# Fitting an antibody to a DUF6894 protein

The target is a small protein of the DUF6894 family from an unclassified Devosia bacterium. The binder is an antibody Fv, made of the variable domains of a heavy chain (HC) and a light chain (LC).

Target sequence: MPRFFFDIHDSDGLFRDDAGLELENMDVAVGMARRTLSDMVRDAFRDSQTTELSVQIRDGSQGPVVLTVKLETRDEAEDQSR

Starting design: VH: QVQLQQPGAEVVKPGASVRLSCKASGYIFSMLYINWVKQRPGQGLEWIGNILPSYGFVNHNEKFKSKATLTADTSSSTAYMQLSSLTSDDSAVYYCARSEFYRPYFAYWGQGTTLTVSS VL: DVQMTQSPASLSVSVGETVTITCRASENIYNKLAWYQQKQGKSPQLLVYAASKLYAGVPSRFSGSGSGTQYSLKINSLQSEDFGSYYCQHYLSYPFTFGSGTKLEIK

Here is the predicted structure of the unmutated complex.
């Protein structure tokens, strides 16, 4: 089975995955990354000023796949008054 | 709030096997590991291994690979560690501890099971 | 495997003193380090994660620092409830390993 590595970017910074997991294919890895991002978003909304969260999947052959969520608060009234 | 429930004590004979349990209360299992940690009396902590119950993935410390078998039952939110061919060296407190898939530090610990291997 | 060398093995100190416990990793662990407190007869409790981030509810007299291979836990103005054992732990890669522990005894 191919081995996939899940690198994390959140409010604590960048975490490189040196262990990895043996998974059947990239679709399984993407599913795991989506579930992981859901947990990360829940935590970011409660406790953090985090503006961006990502999971990068590496396997050495298919090139990296990156899933990203941006968290933004905008005050459009202030921007327009300029 | 997450809690991990473990039986307080187990007494078993040398040569036998025992299955220790760790029941997670609260929400349905997410992307989390259940870790097992050994502590002999007056000694430090040793990581035995972990399981990701949602996918059934197991990682072992090589030292414990033949001693410990890790399983989980997601319908009951319970993780198990079976210890085989017990000797007096297996007498210890065994903790389970929860970590997130993306943050592998141990924020939640069970109260531990004291295993005594005695004839 | 990453090995954690923790010192000192024990300390005997008075309430109000400042204590520093150190851990050295056998290789760079990129701040993937946690500190735990274990009181007599209790399970460990997380104090610090990511080398320097205080876990929720931990008193501010605790602080973690370091990078690379060298890390420290500092306890300012020691309180009587701080006695017990302290362990560092890396979580860079499997197997996770703990320092040998520091027993903190209050005079």
């Amino acid at each position: 089975m191919p081995r996939f590595f899940f690198d994390i970017h959140d409010s604590d910074g960048l975490f490189r995955d040196d262990a990895g997991l043996e998974l059947e294919n990239m679709d399984v890895a993407v599913g795991m990354a989506r579930r992981t991002l859901s947990d990360m978003v829940r935590d970011a909304f409660r406790d953090s000023q985090t503006t961006e969260l990502s999971v990068q999947i590496r396997d050495g052959s298919q090139g990296p796949v990156v899933l990203t969520v941006k968290l933004e608060t905008r005050d459009e009234a202030e921007d327009q008054s300029r | 709030q997450v809690q991990l429930q473990q039986p307080g004590a187990e007494v078993v004979k040398p040569g036998a096997s025992v299955r220790l349990s760790c029941k997670a209360s609260g929400y349905i299992f997410s992307m989390l590991y259940i870790n097992w940690v050994k502590q002999r009396p007056g000694q430090g902590l040793e990581w035995i291994g972990n399981i990701l119950p949602s996918y059934g993935f197991v990682n072992h410390n090589e030292k414990f690979k033949s001693k410990a078998t890790l399983t989980a039952d997601t319908s009951s939110s319970t993780a198990y560690m079976q210890l085989s061919s017990l000797t007096s060296d297996d007498s210890a407190v065994y903790y389970c501890a929860r970590s997130e898939f993306y943050r592998p530090y141990f924020a939640y610990w069970g109260q531990g099971t004291t295993l005594t291997v005695s004839s | 495997d990453v090995q954690m060398t923790q010192s000192p093995a024990s300390l005997s100190v008075s309430v109000g003193e400042t204590v520093t416990i150190t851990c050295r990793a056998s290789e760079n662990i990129y701040n993937k380090l946690a500190w735990y407190q274990q009181k007599q007869g209790k399970s460990p409790q997380l104090l610090v994660y990511a080398a320097s981030k205080l876990y929720a509810g931990v008193p501010s007299r605790f602080s973690g620092s370091g990078s690379g291979t060298q890390y420290s836990l500092k306890i300012n103005s020691l309180q009587s409830e701080d006695f017990g054992s302290y362990y560092c732990q890396h979580y860079l890669s499997y197997p996770f390993t703990f320092g040998s522990g520091t027993k903190l005894e209050i005079k």

The target's site combines a hydrophobic patch with charged surroundings. Strand residues Phe6 and Ile8, loop residues Leu21 and Leu23, and helix residues Met32, Thr36 and Met40 supply the patch. The helical side also presents Arg35, Asp39 and Asp43, while the loops carry Phe15 and the acidic Asp10, Asp12 and Asp18.

Binder residues always carry HC or LC here and are numbered sequentially along each chain, not by an antibody scheme. Residues without a prefix belong to the target. Every structure is a prediction, and every effect on binding is computed from the modelled interface, not measured. Each mutant is compared with its parent, the best design so far, and its changes are kept only if it improves on that parent.

## 1. HC Tyr33His and HC Pro104Thr

With HC Tyr33His and HC Pro104Thr, the antibody is predicted to bind far worse. In the parent, HC Pro104 rests against the target's Phe15 and HC Tyr33 grazes Leu21. The mutant cannot be placed reliably on the target. Losing proline's rigidity may loosen CDR-H3, the third heavy-chain binding loop, though either change could be responsible.

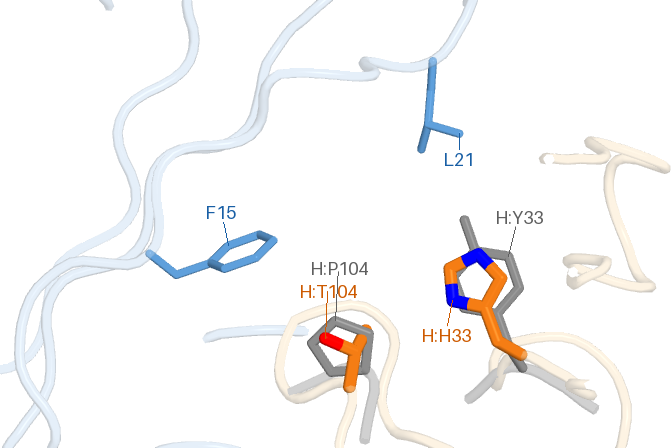
HC Pro104Thr and HC Tyr33His near target Phe15 and Leu21, with old side chains in gray, new ones in orange and target residues in blue. The close-ups each come from a single predicted structure, whose polar contacts are dashed; the text goes by what most predictions agree on, which may be fewer bonds.

## 2. HC Met31Gln

HC Met31Gln alone gives a mutant that is predicted to bind worse. The original methionine lies against Met32 and Arg35, and without it the binding geometry is uncertain. Glutamine is similar in length but polar, which suggests that this part of the helix prefers a nonpolar neighbour.

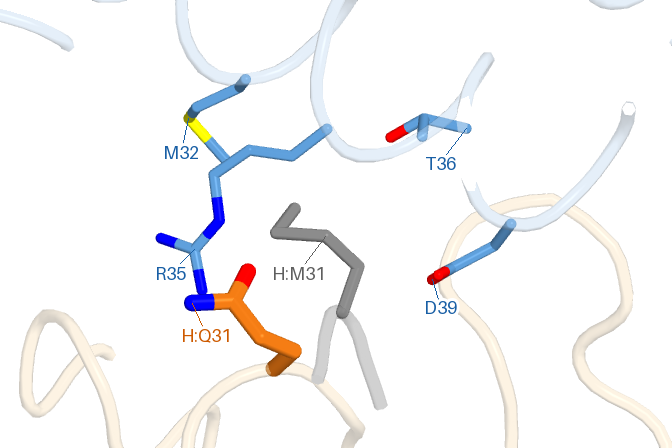
HC Met31Gln, laid onto the parent's pose, with target Met32, Arg35, Thr36 and Asp39.

## 3. HC Tyr102Arg and LC Ser93Gly

Pairing HC Tyr102Arg with LC Ser93Gly makes predicted binding worse. HC Tyr102 covers Ile8, Thr36 and Met40 and hydrogen-bonds to Asp43. The arginine keeps Ile8 but otherwise turns to Phe6 and a salt bridge with Asp17, apparently a poor exchange for the helix contacts. LC position 93 has no stable contact in either design.

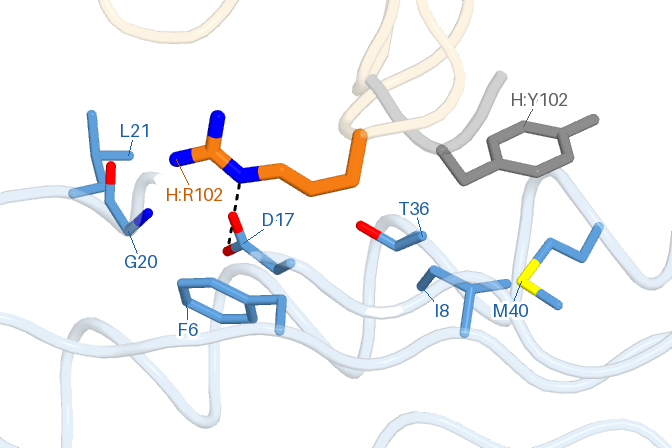
HC Tyr102Arg among target Phe6, Ile8, Asp17, Thr36 and Met40.

## 4. HC Phe57Leu and LC Leu92Ile

The mutant carrying HC Phe57Leu and LC Leu92Ile is predicted to bind worse. HC Phe57 spans Leu21, Leu23 and Met32, whereas the smaller leucine holds none of them steadily. A faint contact between LC position 92 and Asp18 also disappears. Staying hydrophobic does not guarantee that a side chain keeps its partners.

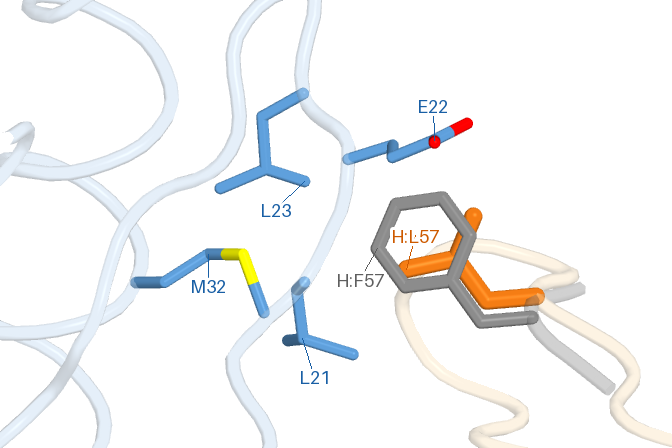
HC Phe57Leu beside target Leu21, Glu22, Leu23 and Met32.

## 5. HC Tyr33Asp and HC Tyr102Leu

Far worse binding is predicted for HC Tyr33Asp with HC Tyr102Leu. The changes remove one ring from the edge of Leu21 and another from Ile8, Thr36 and Met40, and no dependable arrangement of the complex emerges. A charge near the hydrophobic patch, a poorly fitting leucine, or both could account for this.

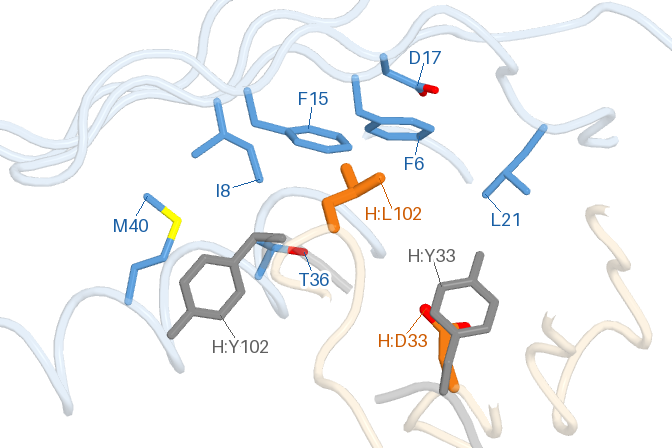
HC Tyr102Leu and HC Tyr33Asp with target Ile8, Leu21, Thr36 and Met40.

## 6. HC Phe57Glu and LC Tyr91Arg

After HC Phe57Glu and LC Tyr91Arg, the antibody is predicted to bind worse. The glutamate retains Leu21 but gives up Leu23 and Met32, while LC position 91 only brushes Phe15 before and after. The binder also shifts: HC Tyr55 gains Leu23, but HC Met31 loses Met32 and HC Phe101 loses Thr36. Reduced packing on the helix may be the cost.

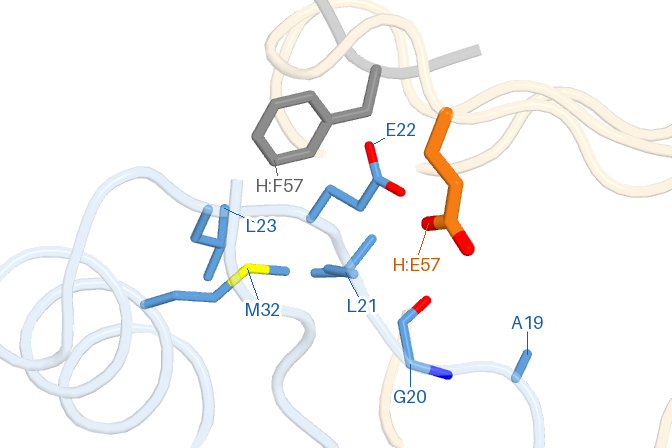
HC Phe57Glu near target Leu21, Glu22, Leu23 and Met32.

## 7. HC Phe29Trp and HC Tyr55Asn

HC Phe29Trp plus HC Tyr55Asn is predicted to bind worse than the parent. Either ring at HC position 29 merely skims Arg35. HC Tyr55, however, leans on Met32 and Arg35, and the short asparagine manages only a glancing contact with Glu22. As the binder moves, HC Met31 leaves Arg35 and HC Phe57 leaves Leu23 and Met32. New packing on Leu21 and Asp17 seems not to compensate.

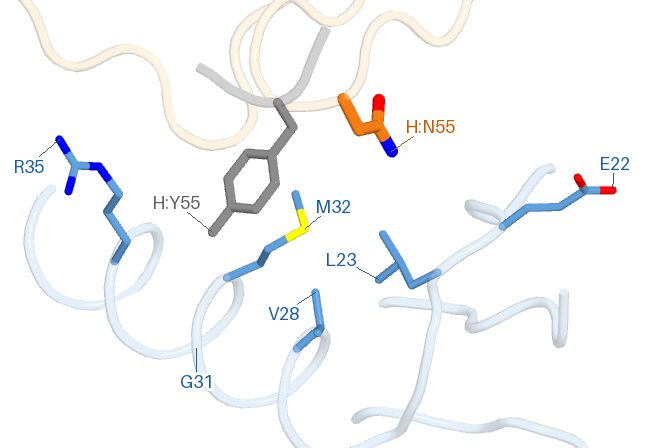
HC Tyr55Asn with target Glu22, Leu23, Met32 and Arg35.

## 8. HC Arg103Thr and LC Lys32Arg

Combining HC Arg103Thr and LC Lys32Arg leaves the antibody predicted to bind far worse. HC Arg103 forms salt bridges with Asp10 and Asp12, while LC Lys32 is only just in touch with Phe15 and Arg16. The mutant's placement is too uncertain to read, but threonine cannot form those bridges, making the lost charge the likelier cause.

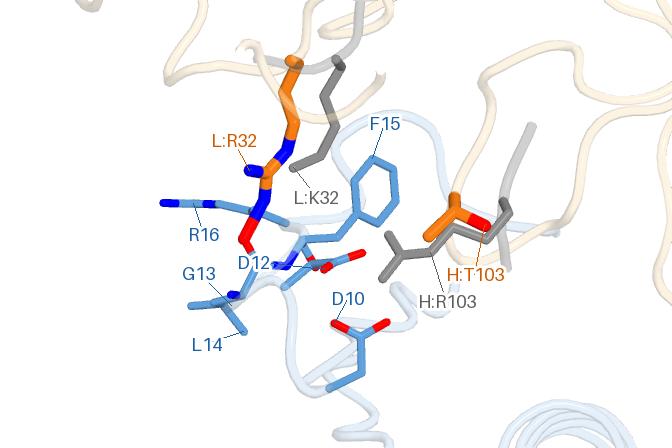
LC Lys32Arg and HC Arg103Thr along target Asp10, Asp12, Phe15 and Arg16.

## 9. HC Phe29Gly and HC Tyr102His

With HC Phe29Gly and HC Tyr102His, the mutant is predicted to bind better and becomes the parent. Histidine preserves the tyrosine's packing on Ile8, Thr36 and Met40, though not its hydrogen bond to Asp43 at this stage. HC position 29 trades a marginal contact with Arg35 for marginal ones with Asp39 and Arg42. A compact ring may sit more comfortably against the helix, but the contacts do not explain the gain or show which change supplies it.

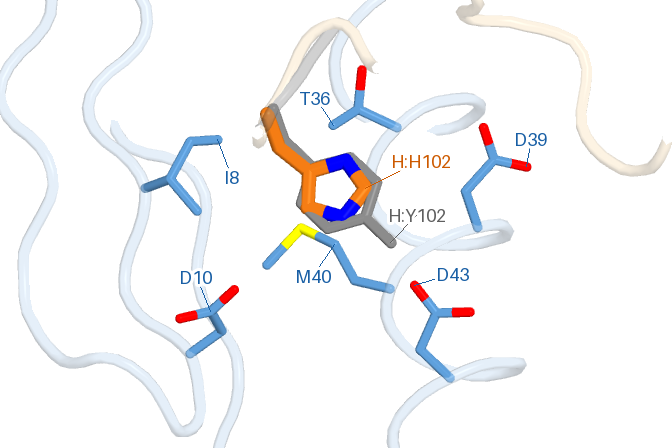
HC Tyr102His among target Ile8, Thr36, Asp39, Met40 and Asp43.

## 10. HC Ser54Tyr and HC Phe57Thr

Predicted binding is far worse with HC Ser54Tyr and HC Phe57Thr. The new tyrosine lies against Arg35 and hydrogen-bonds to it, where serine hardly reached, but HC Tyr55 loses its own packing there. Meanwhile, threonine reduces the phenylalanine's coverage of Leu21, Leu23 and Met32 to a light touch on Leu21. One tyrosine may simply displace another while hydrophobic contact is lost.

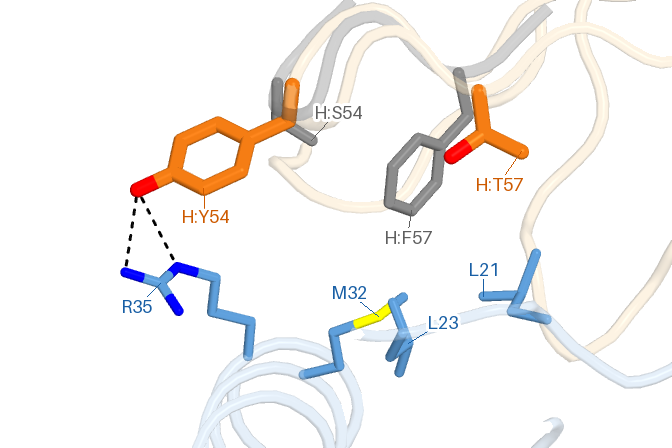
HC Phe57Thr and HC Ser54Tyr beside target Leu21, Leu23, Met32 and Arg35.

## 11. HC Ile28Thr and LC Leu92Lys

The mutant with HC Ile28Thr and LC Leu92Lys is predicted to bind about as well as the parent, so neither change is kept. HC position 28 makes no lasting contact either way. LC Lys92 sits against Asp18 as the leucine did, without forming a salt bridge despite the opposite charges.

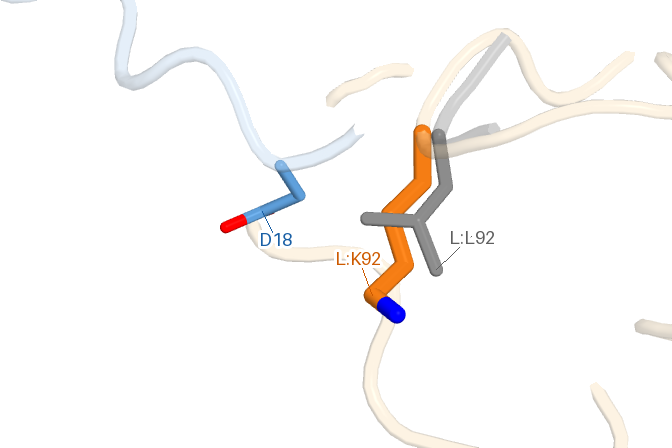
LC Leu92Lys next to target Asp18.

## 12. LC Lys32Tyr and LC Leu92Lys

When LC Leu92Lys comes with LC Lys32Tyr, the antibody is predicted to bind better, and both changes carry forward. In the parent, LC Lys32 now contacts Phe15, hydrogen-bonds to the Arg16 backbone and forms a salt bridge with Asp18. Tyrosine keeps the Phe15 and Arg16 interactions, and LC Lys92 takes over the bridge.

This suggests why the same lysine brings no evident gain in mutant 11: Asp18 already has a partner in that parent. Here the work is divided, with a ring against Phe15 and a positive charge against Asp18. The tyrosine is never tested alone, so its share is uncertain.

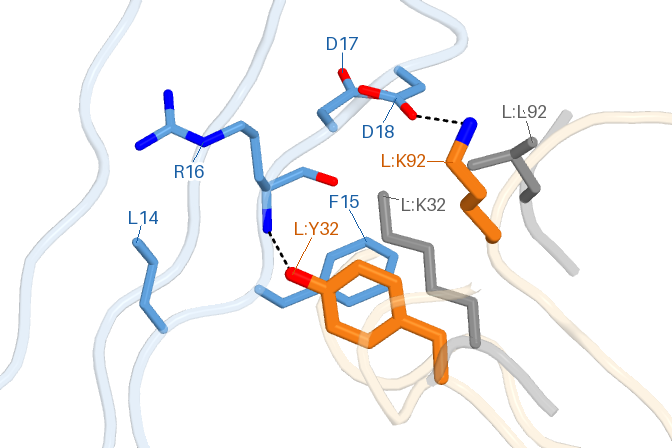
LC Lys32Tyr and LC Leu92Lys with target Phe15, Arg16 and Asp18.

## 13. HC Tyr55Glu and HC Arg103Ile

HC Tyr55Glu and HC Arg103Ile produce a mutant predicted to bind far worse. The glutamate stays on Met32 and replaces packing against Arg35 with a salt bridge. Isoleucine, though, forfeits the arginine's bridges to Asp10, Asp12 and Asp43, and only grazes Asp43. That loss plausibly outweighs both the new bridge and an added hydrogen bond from LC Lys53 to the Asp12 backbone.

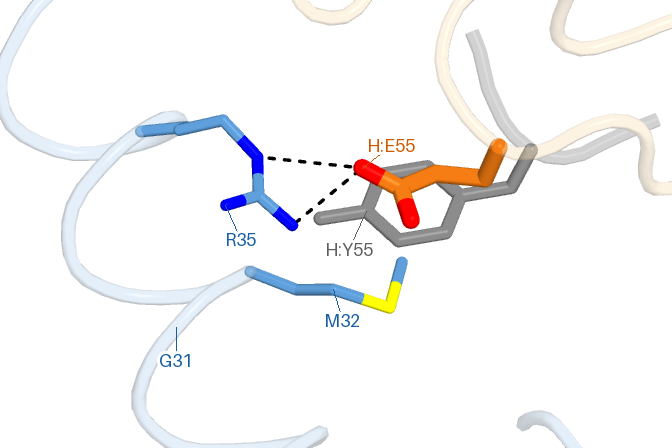
HC Tyr55Glu near target Gly31, Met32 and Arg35.

## 14. HC Phe57Ile and HC Phe101Arg

For HC Phe57Ile with HC Phe101Arg, the prediction is worse binding. HC Phe101 nestles among Phe6, Leu21, Met32 and Thr36. Arginine keeps Leu21 and Thr36 and pairs with Asp17, but loses Phe6 and Met32. HC Ile57 holds only Leu21, and HC Arg103 loses its bridge to Asp10. As in mutant 3, reaching Asp17 seems not to repay the lost aromatic packing.

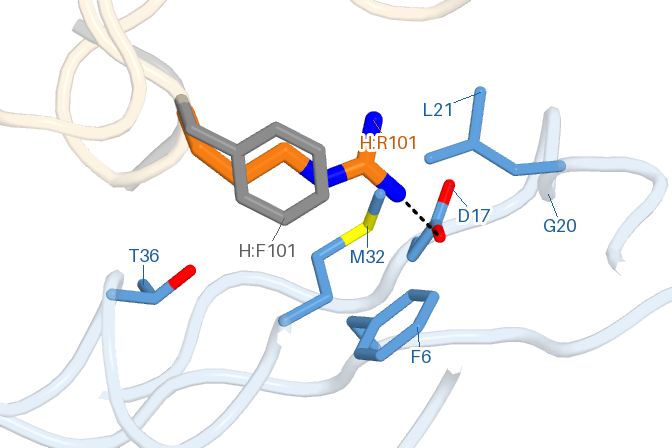
HC Phe101Arg among target Phe6, Asp17, Leu21, Met32 and Thr36.

## 15. LC Tyr49Gly

The single framework change LC Tyr49Gly yields a mutant predicted to bind better, which becomes the parent. The tyrosine touches Asp12 and hydrogen-bonds to it, whereas glycine makes no stable contact. Other residues step in: HC Arg103 settles against Asp12 and hydrogen-bonds to Ser11, and HC Tyr105 hydrogen-bonds to Asp12.

The gain comes even though HC Phe57 loses Met32 and HC Arg103 loses its bridge to Asp43. Removing the bulky ring probably lets CDR-H3 fit the acidic loop more closely.

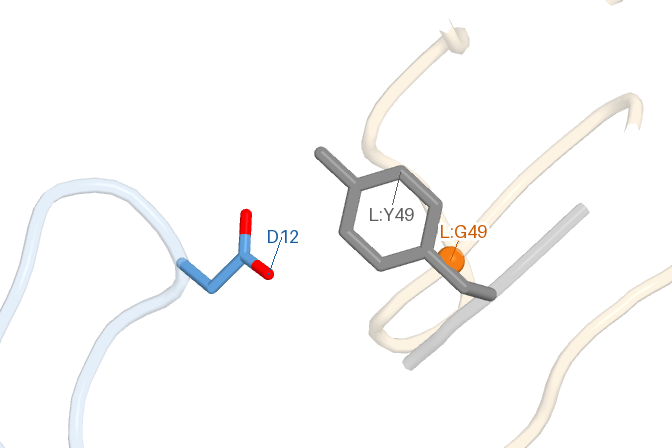
LC Tyr49Gly beside target Asp12.

## 16. HC Arg103Gly and LC Ala50His

Carrying HC Arg103Gly and LC Ala50His, the antibody is predicted to bind far worse. Glycine abandons Asp10, Ser11 and Asp12, and the histidine makes less contact with Asp12 than the alanine did. HC Tyr105 loses its hydrogen bond, and HC Arg98 comes near the like-charged Arg42. A new bridge from LC Lys53 to Asp12 and the return of HC Phe57 to Met32 appear insufficient to offset these effects.

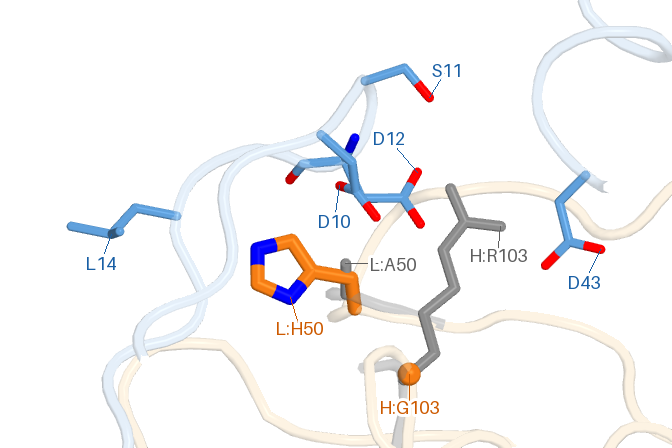
HC Arg103Gly and LC Ala50His with target Asp10, Ser11, Asp12 and Asp43.

## 17. HC Tyr33Arg and HC Phe57Asp

HC Tyr33Arg and HC Phe57Asp leave predicted binding essentially unchanged, and the parent stays. HC position 33 loses its faint touch on Leu21. The aspartate keeps Leu21 but releases Leu23, which HC Tyr55 picks up while leaving Arg35. HC His102 also loses Thr36, and LC Lys92 its bridge to Asp18.

The contacts do not explain why these losses are tolerated. HC Phe57 may matter less in this parent, where it no longer reaches Met32.

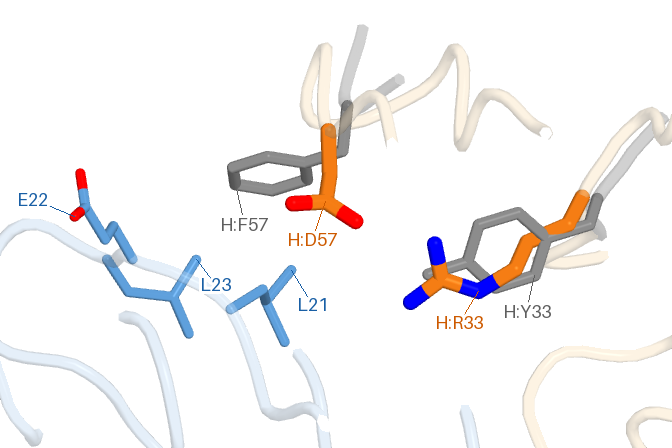
HC Phe57Asp and HC Tyr33Arg near target Leu21, Glu22 and Leu23.

## 18. HC Ser30Thr and HC Phe101Leu

The combination of HC Ser30Thr and HC Phe101Leu is predicted to bind worse. Threonine turns weak contacts into hydrogen bonds with Asp39 and the Arg35 backbone. Leucine, however, only skims Phe6, Ile8, Leu21 and Thr36, in the patch where phenylalanine sat snugly. Nearby, Thr36 passes from HC His102 to HC Met31, HC Arg103 regains Asp43, and HC Glu100 approaches the like-charged Asp39. The added polar contacts seem unable to make up for looser central packing.

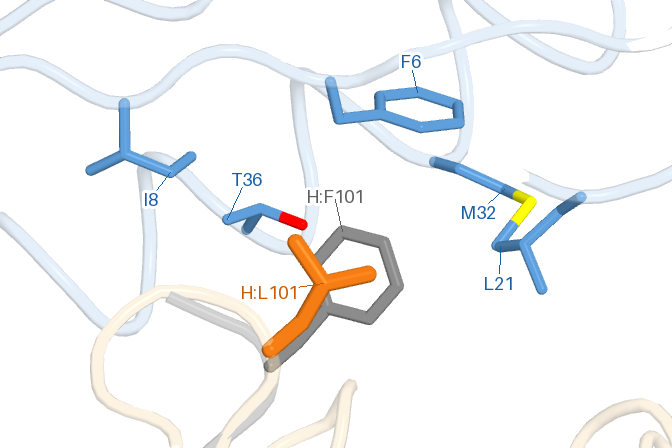
HC Phe101Leu among target Phe6, Ile8, Leu21, Met32 and Thr36.

## The final design

Mutant 15 is the best design overall and is predicted to bind far better than the start, with a confidently modelled interface. It carries HC Phe29Gly, HC Tyr102His, LC Lys32Tyr, LC Tyr49Gly and LC Leu92Lys.

Final sequence: VH: QVQLQQPGAEVVKPGASVRLSCKASGYIGSMLYINWVKQRPGQGLEWIGNILPSYGFVNHNEKFKSKATLTADTSSSTAYMQLSSLTSDDSAVYYCARSEFHRPYFAYWGQGTTLTVSS VL: DVQMTQSPASLSVSVGETVTITCRASENIYNYLAWYQQKQGKSPQLLVGAASKLYAGVPSRFSGSGSGTQYSLKINSLQSEDFGSYYCQHYKSYPFTFGSGTKLEIK

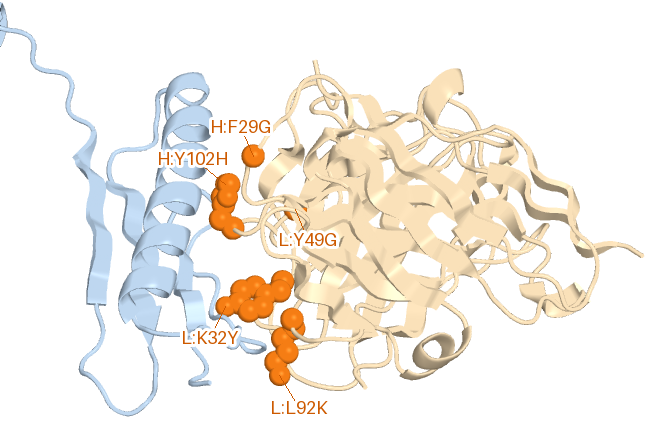
The whole final complex, with the target in pale blue, the binder in pale orange and side chains that differ from the start as orange spheres.

## What this target wants

The predictions favor a CDR-H3 that offers rings to the hydrophobic patch and a positive charge to the acidic loop. HC Phe101 covers Phe6, Leu21, Met32 and Thr36. HC His102 lies on Ile8 and the helix, hydrogen-bonding to Asp43 in the final model. HC Arg103 engages Asp10, Ser11 and Asp12, and every mutant that replaces it is predicted to bind far worse, although each also carries a second change.

Along the helix, the models favor large side chains with nonpolar surface, HC Met31 and HC Tyr55, against Met32 and Arg35. Phenylalanine is a reasonable choice at HC position 57 for Leu21 and Leu23, though aspartate is tolerated in one setting. Around Phe15, the favored arrangement uses the rings of HC Pro104, LC Tyr32 and LC Tyr91, with LC Lys92 pairing with Asp18. Near Asp12, glycine at LC position 49 appears to leave useful room.

The predictions argue against removing the charge at HC position 103, crowding the Asp12 loop, or exchanging central aromatic packing for an extra salt bridge or hydrogen bond. Most of these preferences are inferred from paired changes, and only HC Met31Gln and LC Tyr49Gly are tested alone.